Q: The target is an MmcQ/YjbR family DNA-binding protein from Actinomycetes.

Target sequence: MTLTWQDVVTMATELPEVAESTWWRSPGLKVAGKGFARLRVEAEGGLALRCDLAEKHALLASGDPAFYTTPHYDGSPYILVDLDRVDEGRLRELLDAAWWLAAPAAARRRRERAADTA

Starting binder: SIDVENIADANLFENVQDALLEMDESGKLTREEFREYKRRIDHLKNAAARRDFLRYLAELYRARQ

This is the structural model for those sequences.
């Protein structure tokens, strides 16, 4: 099943304090002004998603073809995702993790407090 | 579009990194420039330096259309 950028935006806006942004022509997502997702429209496509290096290495080693990298992303805290191949449930989990990594401590605490009082 | 002057100081490092990746993926940097600029970003010491570099990148992006 092919996912689109709009699907990514819809999933991500379920998380608090997410705003759409643009760096020139590339759409992206930020939490409290810090980027965690970007659509690579000026390259060969794909989603760049904030990811800690240990998880990035695990995803790349998993054999799942939805996850890849390029020399320009080597050593960076971003995993590249093929939206034509990634499972939706898996993407939701990775978006939540990317949000958490990018979010300032205050935003994390606001999210936790909102969950406790709901 | 990005307004360099309205980016909060606390967000400048992330935004400079994003700008550099976008310039590289749009074909506006040589391999040597990308490597040099990537190293330079890690050594920018404060918000003013980061904003100055981001202004430079924005100007370069417009010039290399």
């Amino acid at each position: 099943m092919t996912l689109t950028w709009q699907d990514v935006v819809t999933m991500a806006t379920e998380l608090p304090e997410v705003a759409e942004s643009t760096w020139w022509r590339s759409p992206g997502l930020k939490v409290a002004g810090k980027g965690f997702a970007r659509l690579r429209v000026e390259a060969e496509g794909g989603l760049a998603l904030r990811c800690d290096l240990a998880e990035k290495h695990a995803l790349l080693a998993s054999g799942d073809p939805a996850f890849y990298t390029t020399p320009h992303y080597d050593g960076s805290p971003y995993i590249l995702v093929d939206l034509d191949r990634v499972d939706e449930g898996r993407l939701r989990e990775l978006l939540d993790a990317a949000w958490w990594l990018a979010a300032p401590a205050a935003a994390r605490r606001r999210r936790e407090r909102a969950a406790d009082t709901a | 579009s990005i307004d360099v002057e309205n980016i909060a100081d606390a967000n400048l490092f992330e935004n400079v990194q994003d700008a550099l990746l976008e310039m590289d993926e749009s074909g506006k940097l040589t391999r040597e420039e990308f490597r040099e600029y990537k190293r330079r970003i890690d050594h920018l010491k404060n918000a003013a330096a980061r904003r100055d570099f981001l202004r430079y990148l924005a100007e370069l992006y417009r010039a290399r259309q």

All structures and outcomes here come from a predictive model, and real binding may differ.

In the first round, what comes of changing the binder from I to V at position 2 and D to G at position 24?

A: Predicted affinity increases, and this becomes the parent sequence, on which further substitutions are made. In the binder's opening loop, I2 rests against target T22 and W23, while the smaller V2 meets W23 and W24. In helix 1, G24 gives up the aspartate's hydrogen bond to target H72. Elsewhere, binder K38 gains one to target S76. Either substitution could be responsible for the gain.

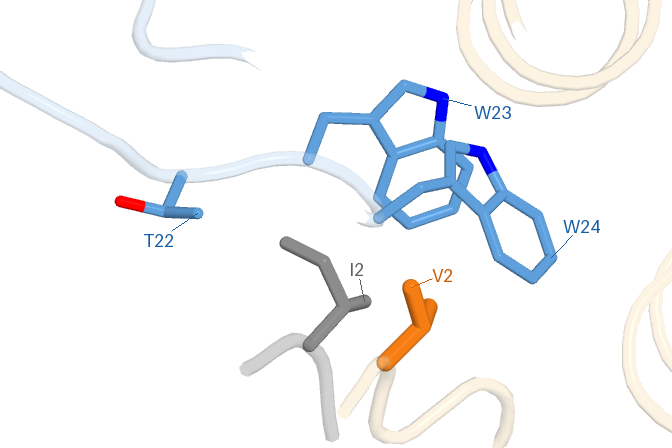
I to V at position 2 beside target T22, W23 and W24, with the old side chain gray, the new one orange and target residues blue. These views use one predicted model apiece and draw its polar contacts as dashes; a bond that most other predictions lack is treated as absent in the text.

Q: What about N to Y at position 11 with F to R at position 34?

A: Predicted binding is far weaker, so the parent sequence stays. N11 in helix 1 lies against target G33 and K34, and F34 in helix 2 against target H72. Arginine may be a poor replacement for a ring beside that histidine, but the variant cannot be placed reliably, leaving the cause open.

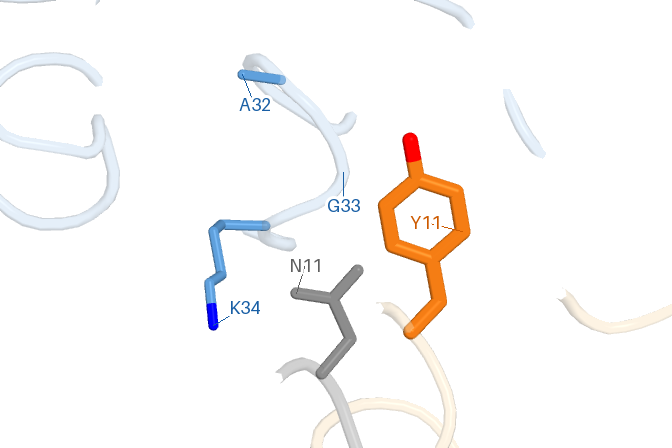
N to Y at position 11, near target A32, G33 and K34.

Q: And D to W at position 18 with E to H at position 25?

A: The pair brings a predicted loss and is dropped. Both sit in helix 1, where D18 touches target W23, and E25 forms salt bridges with target R38 and R40 and a hydrogen bond to Y73. A mostly neutral histidine would probably weaken that charge pairing, though the new contacts are uncertain.

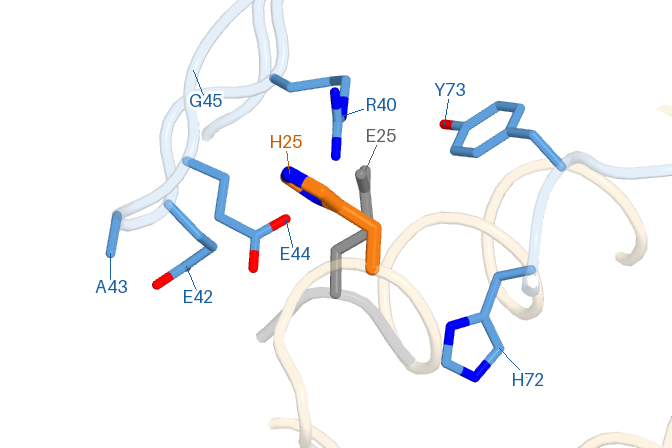
E to H at position 25, with target residues including R40, H72 and Y73.

Q: How does N to Y at position 11 fare alongside D to Y at position 18?

A: Predicted binding is about unchanged, and neither is kept. Y11 leaves target K34 for W23 and a hydrogen bond to K30. Y18 extends beyond target W23 to R38 and Y78, hydrogen bonding to the latter. These additions may be offset by losing binder A10's backbone hydrogen bond to target K34 and binder E14's salt bridge with target R50.

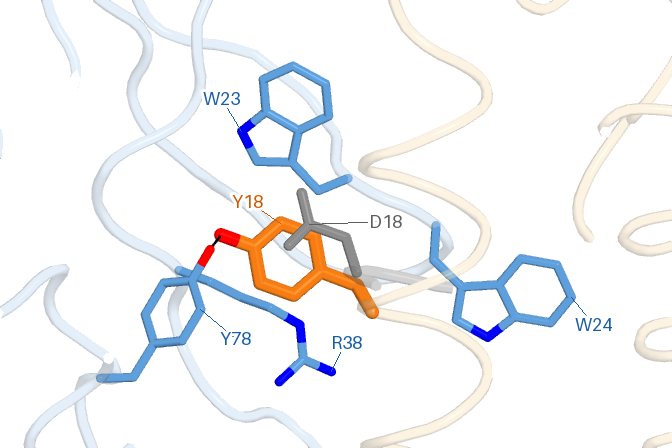
D to Y at position 18, among target W23, W24, R38 and Y78.

Q: What follows from K to Y at position 38 and L to Q at position 57?

A: Predicted affinity decreases sharply, and both are discarded. K38 in helix 2 hydrogen bonds to target S76 and the backbone of D74, while L57 in helix 3 only grazes target W24. Tyrosine may fail to replace those bonds, or glutamine may disturb the binder's own packing. No dependable pose emerges to settle it.

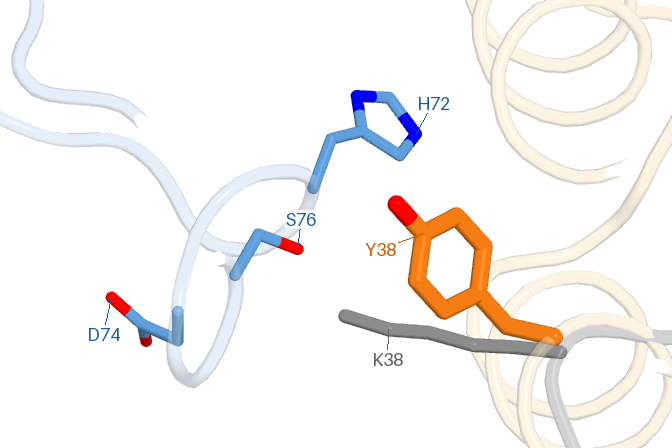
K to Y at position 38, overlaid on the parent's pose near target H72, D74 and S76.

Q: What about D to V at position 18 and G to P at position 24?

A: This variant is predicted to bind much more weakly and is set aside. In the parent, D18 meets target W23 and G24 just brushes target H72; where their replacements lie is unclear. Proline lacks a backbone amide hydrogen and valine is a modest helix former, so helix 1 may suffer.

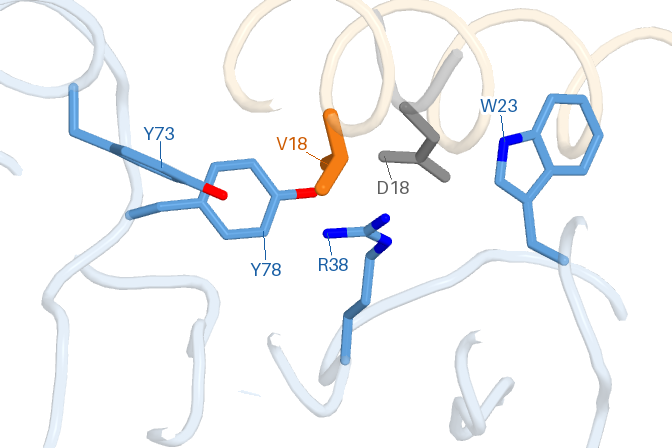
D to V at position 18, with target W23, R38, Y73 and Y78.

Q: And D to K at position 18 with L to M at position 57?

A: There is a large predicted loss, so the parent sequence stands. The variant has no trustworthy placement, but lysine could bring positive charge near target K30 and R38, beside the W23 that D18 touches. An effect of methionine, at the edge of target W24, cannot be excluded.

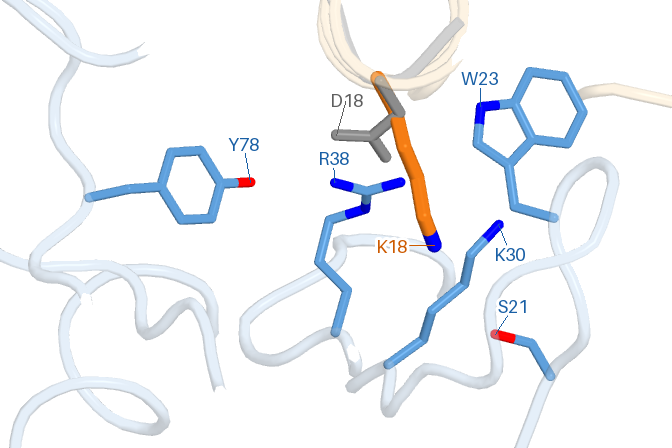
D to K at position 18, overlaid on the parent's pose near target W23, K30, R38 and Y78.

Q: What does E to M at position 25 do alone?

A: Predicted binding is greatly reduced, and glutamate stays. Methionine has similar reach but cannot form E25's salt bridges with target R38 and R40, and is a poor hydrogen-bond partner for Y73. Its own contacts are unresolved, yet this single substitution suggests that the basic patch favors a carboxylate.

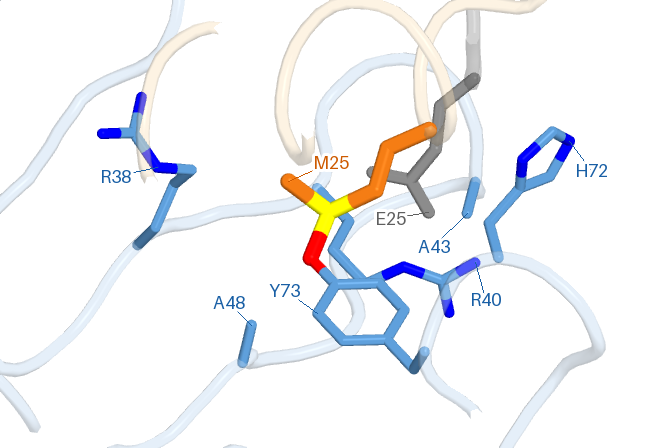
E to M at position 25, with target residues including R38, R40, H72 and Y73.

Q: How about N to I at position 11 and S to H at position 26?

A: Predicted affinity falls steeply, and neither carries forward. These helix 1 substitutions put a branched hydrophobic group where N11 meets target G33 and K34, and a bulky ring where binder S26 meets target E42. Either might fit badly, but there is no reliable structure to show it.

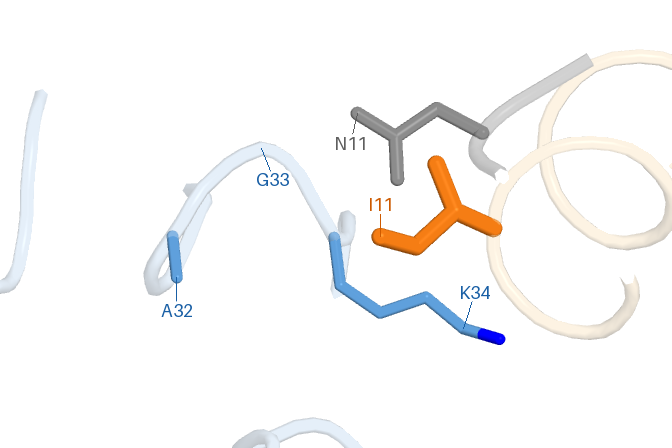
N to I at position 11, beside target A32, G33 and K34.

Q: What happens with A to G at position 10 and N to L at position 11?

A: Predicted affinity holds roughly level, leaving the parent sequence in place. In helix 1, G10 loses alanine's backbone hydrogen bond to target K34, while L11 touches target G33 and K34 as asparagine does. Neither that bond nor the asparagine's amide appears essential in this combination.

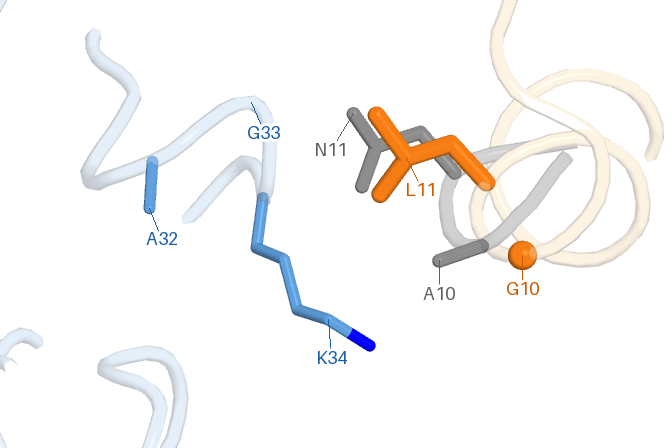
N to L at position 11 and A to G at position 10, near target A32, G33 and K34.

Q: And N to W at position 11 with Y to L at position 61?

A: Much weaker binding is predicted, and the pair is dropped. Y61 in helix 3 lies against target W24 and R25 and hydrogen bonds to R25. Leucine offers neither ring nor hydroxyl, and tryptophan at 11 may crowd target G33 and K34. With the pose uncertain, both explanations are tentative.

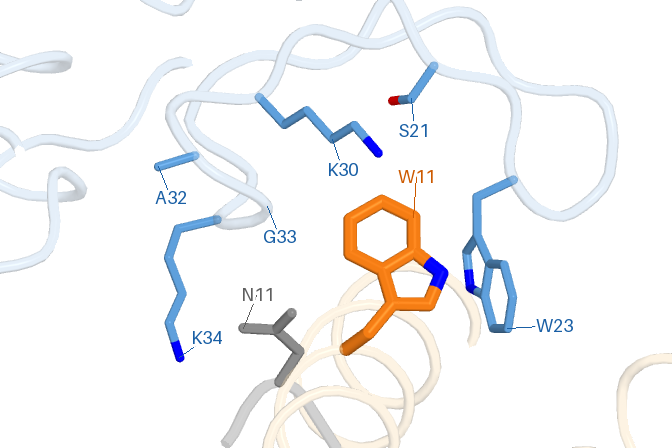
N to W at position 11, with target residues including W23, K30, G33 and K34.

Q: What about D to F at position 18 and L to I at position 21?

A: Predicted binding is stronger, and both enter the parent sequence. Where D18 touches only target W23, F18 also reaches R38 and Y78, whose flat side chains plausibly suit an aromatic ring. One helical turn along, I21 keeps leucine's contact with target Y73 but loses H72. Binder E25 gains a hydrogen bond to target T70 while losing its bond to Y73 and its salt bridge with R38. Phenylalanine is a plausible source of the gain, but its effect is not isolated.

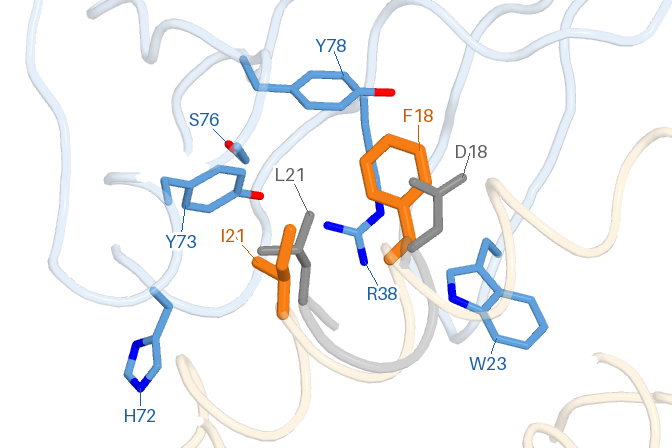
D to F at position 18 and L to I at position 21, among target W23, R38, H72, Y73 and Y78.

Q: How do I to M at position 21 and E to I at position 22 fare?

A: Predicted affinity decreases, so neither is kept. In helix 1, M21 adds target H72 to the Y73 contact. I22 still lies against target W24, R38 and E42, but lacks glutamate's salt bridge with R38. That bridge may be worth more than relief from the like charge of target E42, although methionine could also contribute.

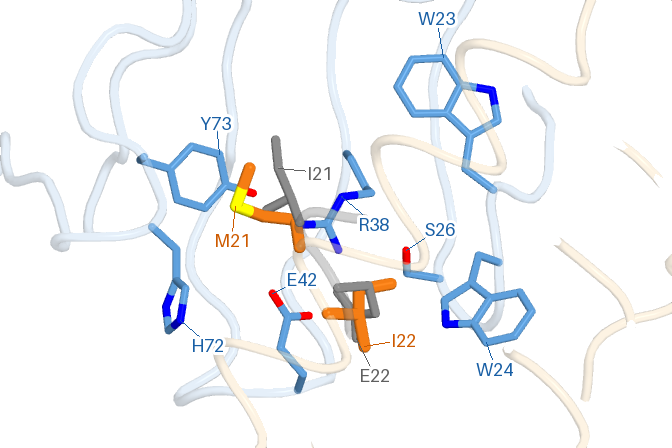
E to I at position 22 and I to M at position 21, near target W24, R38, E42, H72 and Y73.

Q: What does A to L at position 58 do?

A: Predicted binding is essentially the same, and alanine remains. From helix 3, leucine turns a glancing contact with target W24 into a fuller one. Binder M23 also reaches that ring, while binder E22 leaves target E42. Extra hydrophobic cover here seems to bring little.

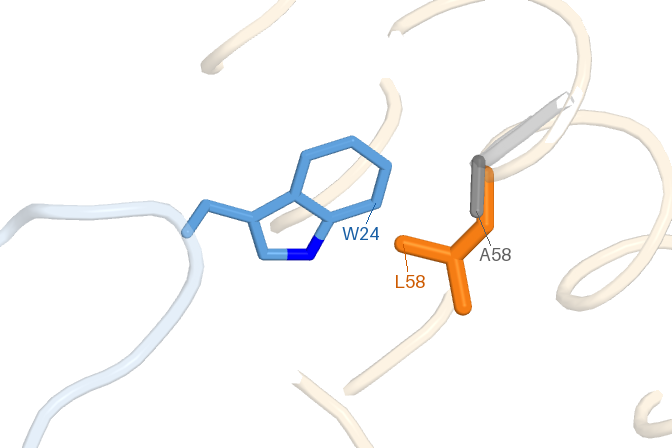
A to L at position 58, beside target W24.

Q: And N to E at position 11 with F to D at position 18?

A: The result is a predicted loss, and the parent sequence is retained. E11 forms a salt bridge with target K30, which N11 hardly reaches. D18, however, keeps only target W23, giving up R38 and Y78. This fits a useful role for the ring at 18, though position 11 may share the cost.

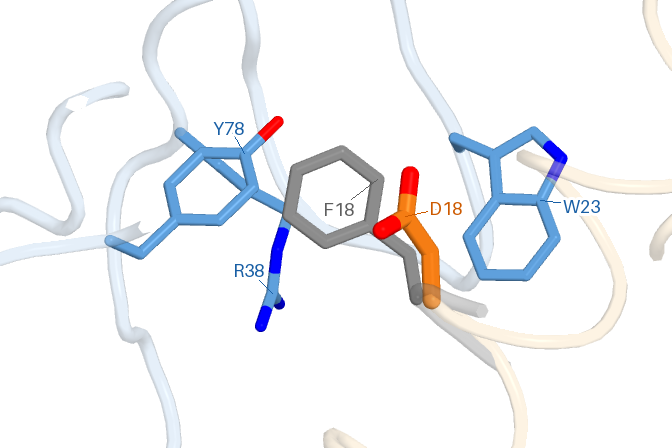
F to D at position 18, with target W23, R38 and Y78.

Q: What about N to Q at position 11 by itself?

A: Predicted binding is reduced, so asparagine stays. N11 skims target K30 and G33, and the longer Q11 skims only K30, which explains little. Farther away, binder V2 and E22 both lose target W24, and binder E25 comes near the like-charged target E42, so the cost may be indirect.

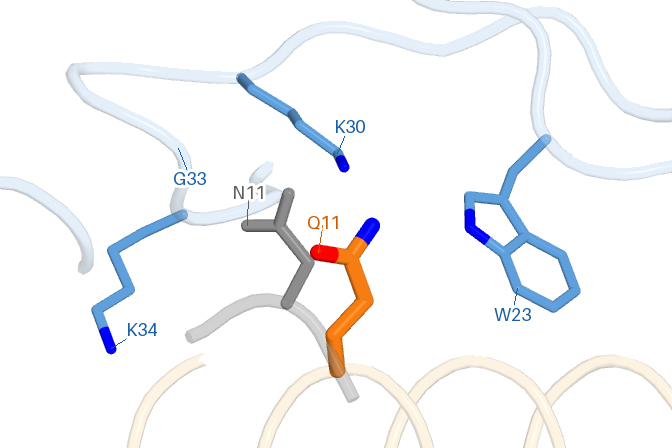
N to Q at position 11, near target W23, K30, G33 and K34.

Q: What comes of L to H at position 54 and A to F at position 58?

A: The variant is predicted to bind more weakly and is not kept. In helix 3, L54 has no consistent target contact and A58 only a faint one. Both new rings press against target W24, with H54 also hydrogen bonding to it. The binder shifts, however, and its V2 and E22 lose that tryptophan, suggesting that the added bulk displaces existing contacts.

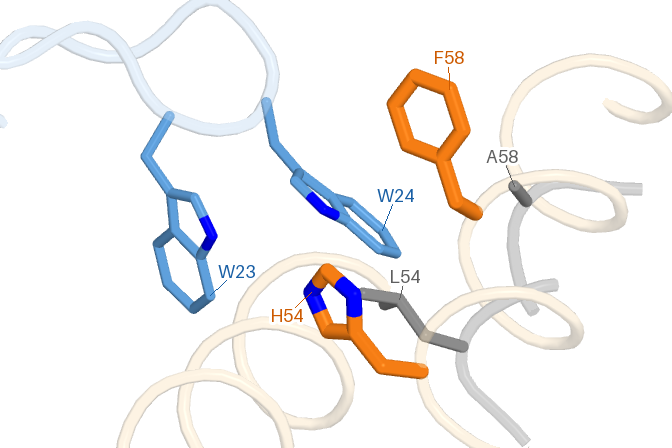
L to H at position 54 and A to F at position 58, beside target W23 and W24.

Q: And Y to W at position 61?

A: Predicted affinity increases greatly, and the substitution is kept. Y61 rests against target W24, whereas W61 lies against target R25. The broad indole may suit arginine's flat, positive group through a cation–pi interaction. In helix 1, binder N11 and E14 also gain contact with target W23, and E14 with G35, so better seating overall may contribute.

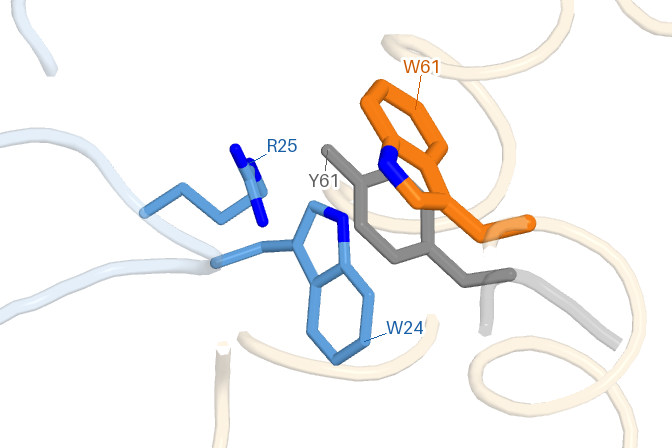
Y to W at position 61, beside target W24 and R25.

Q: Which design is best overall?

A: It carries I to V at position 2, D to F at position 18, L to I at position 21, D to G at position 24 and Y to W at position 61. It is predicted to bind far more tightly than the start, with a confidently modelled interface.

Final binder: SVDVENIADANLFENVQFALIEMGESGKLTREEFREYKRRIDHLKNAAARRDFLRYLAELWRARQ

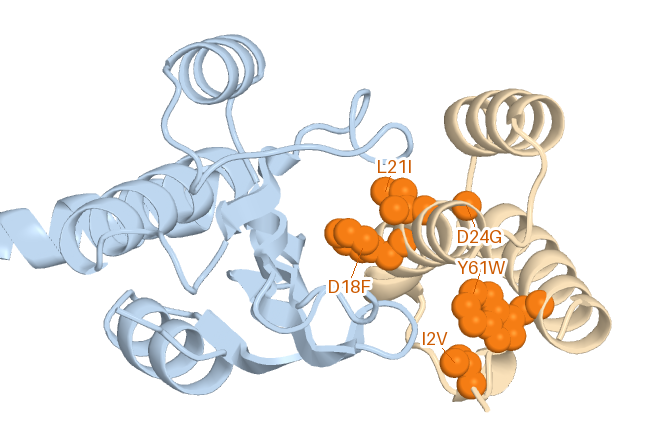
The whole final complex, with the target pale blue, the binder pale orange and side chains that differ from the start as orange spheres.

Q: What does this target want from a binder?

A: The predictions favor an interface led by helix 1, combining nonpolar packing with acidic side chains. Binder F18 sits among target W23, R38, Y73 and Y78, and the accompanying I21 meets Y73. Glutamate is favored at 25, which ends up pairing with target R40 and hydrogen bonding to T70 and H72, and probably at 22, which pairs with target R25 and R38. Binder N11, E14 and N15 gather around target W23.

Beyond that helix, the clearest preference is tryptophan at 61, against target R25. Binder F34 meets target H72, while the aliphatic V2 and L54 join A19 around target W24.

The predictions argue against methionine at 25 and glutamine at 11, and show no benefit from leucine at 58. With less certainty, because the substitutions come in pairs, they also disfavor a charge at 18, proline within helix 1, replacing F34 or K38, and crowding target W24 with rings at 54 and 58.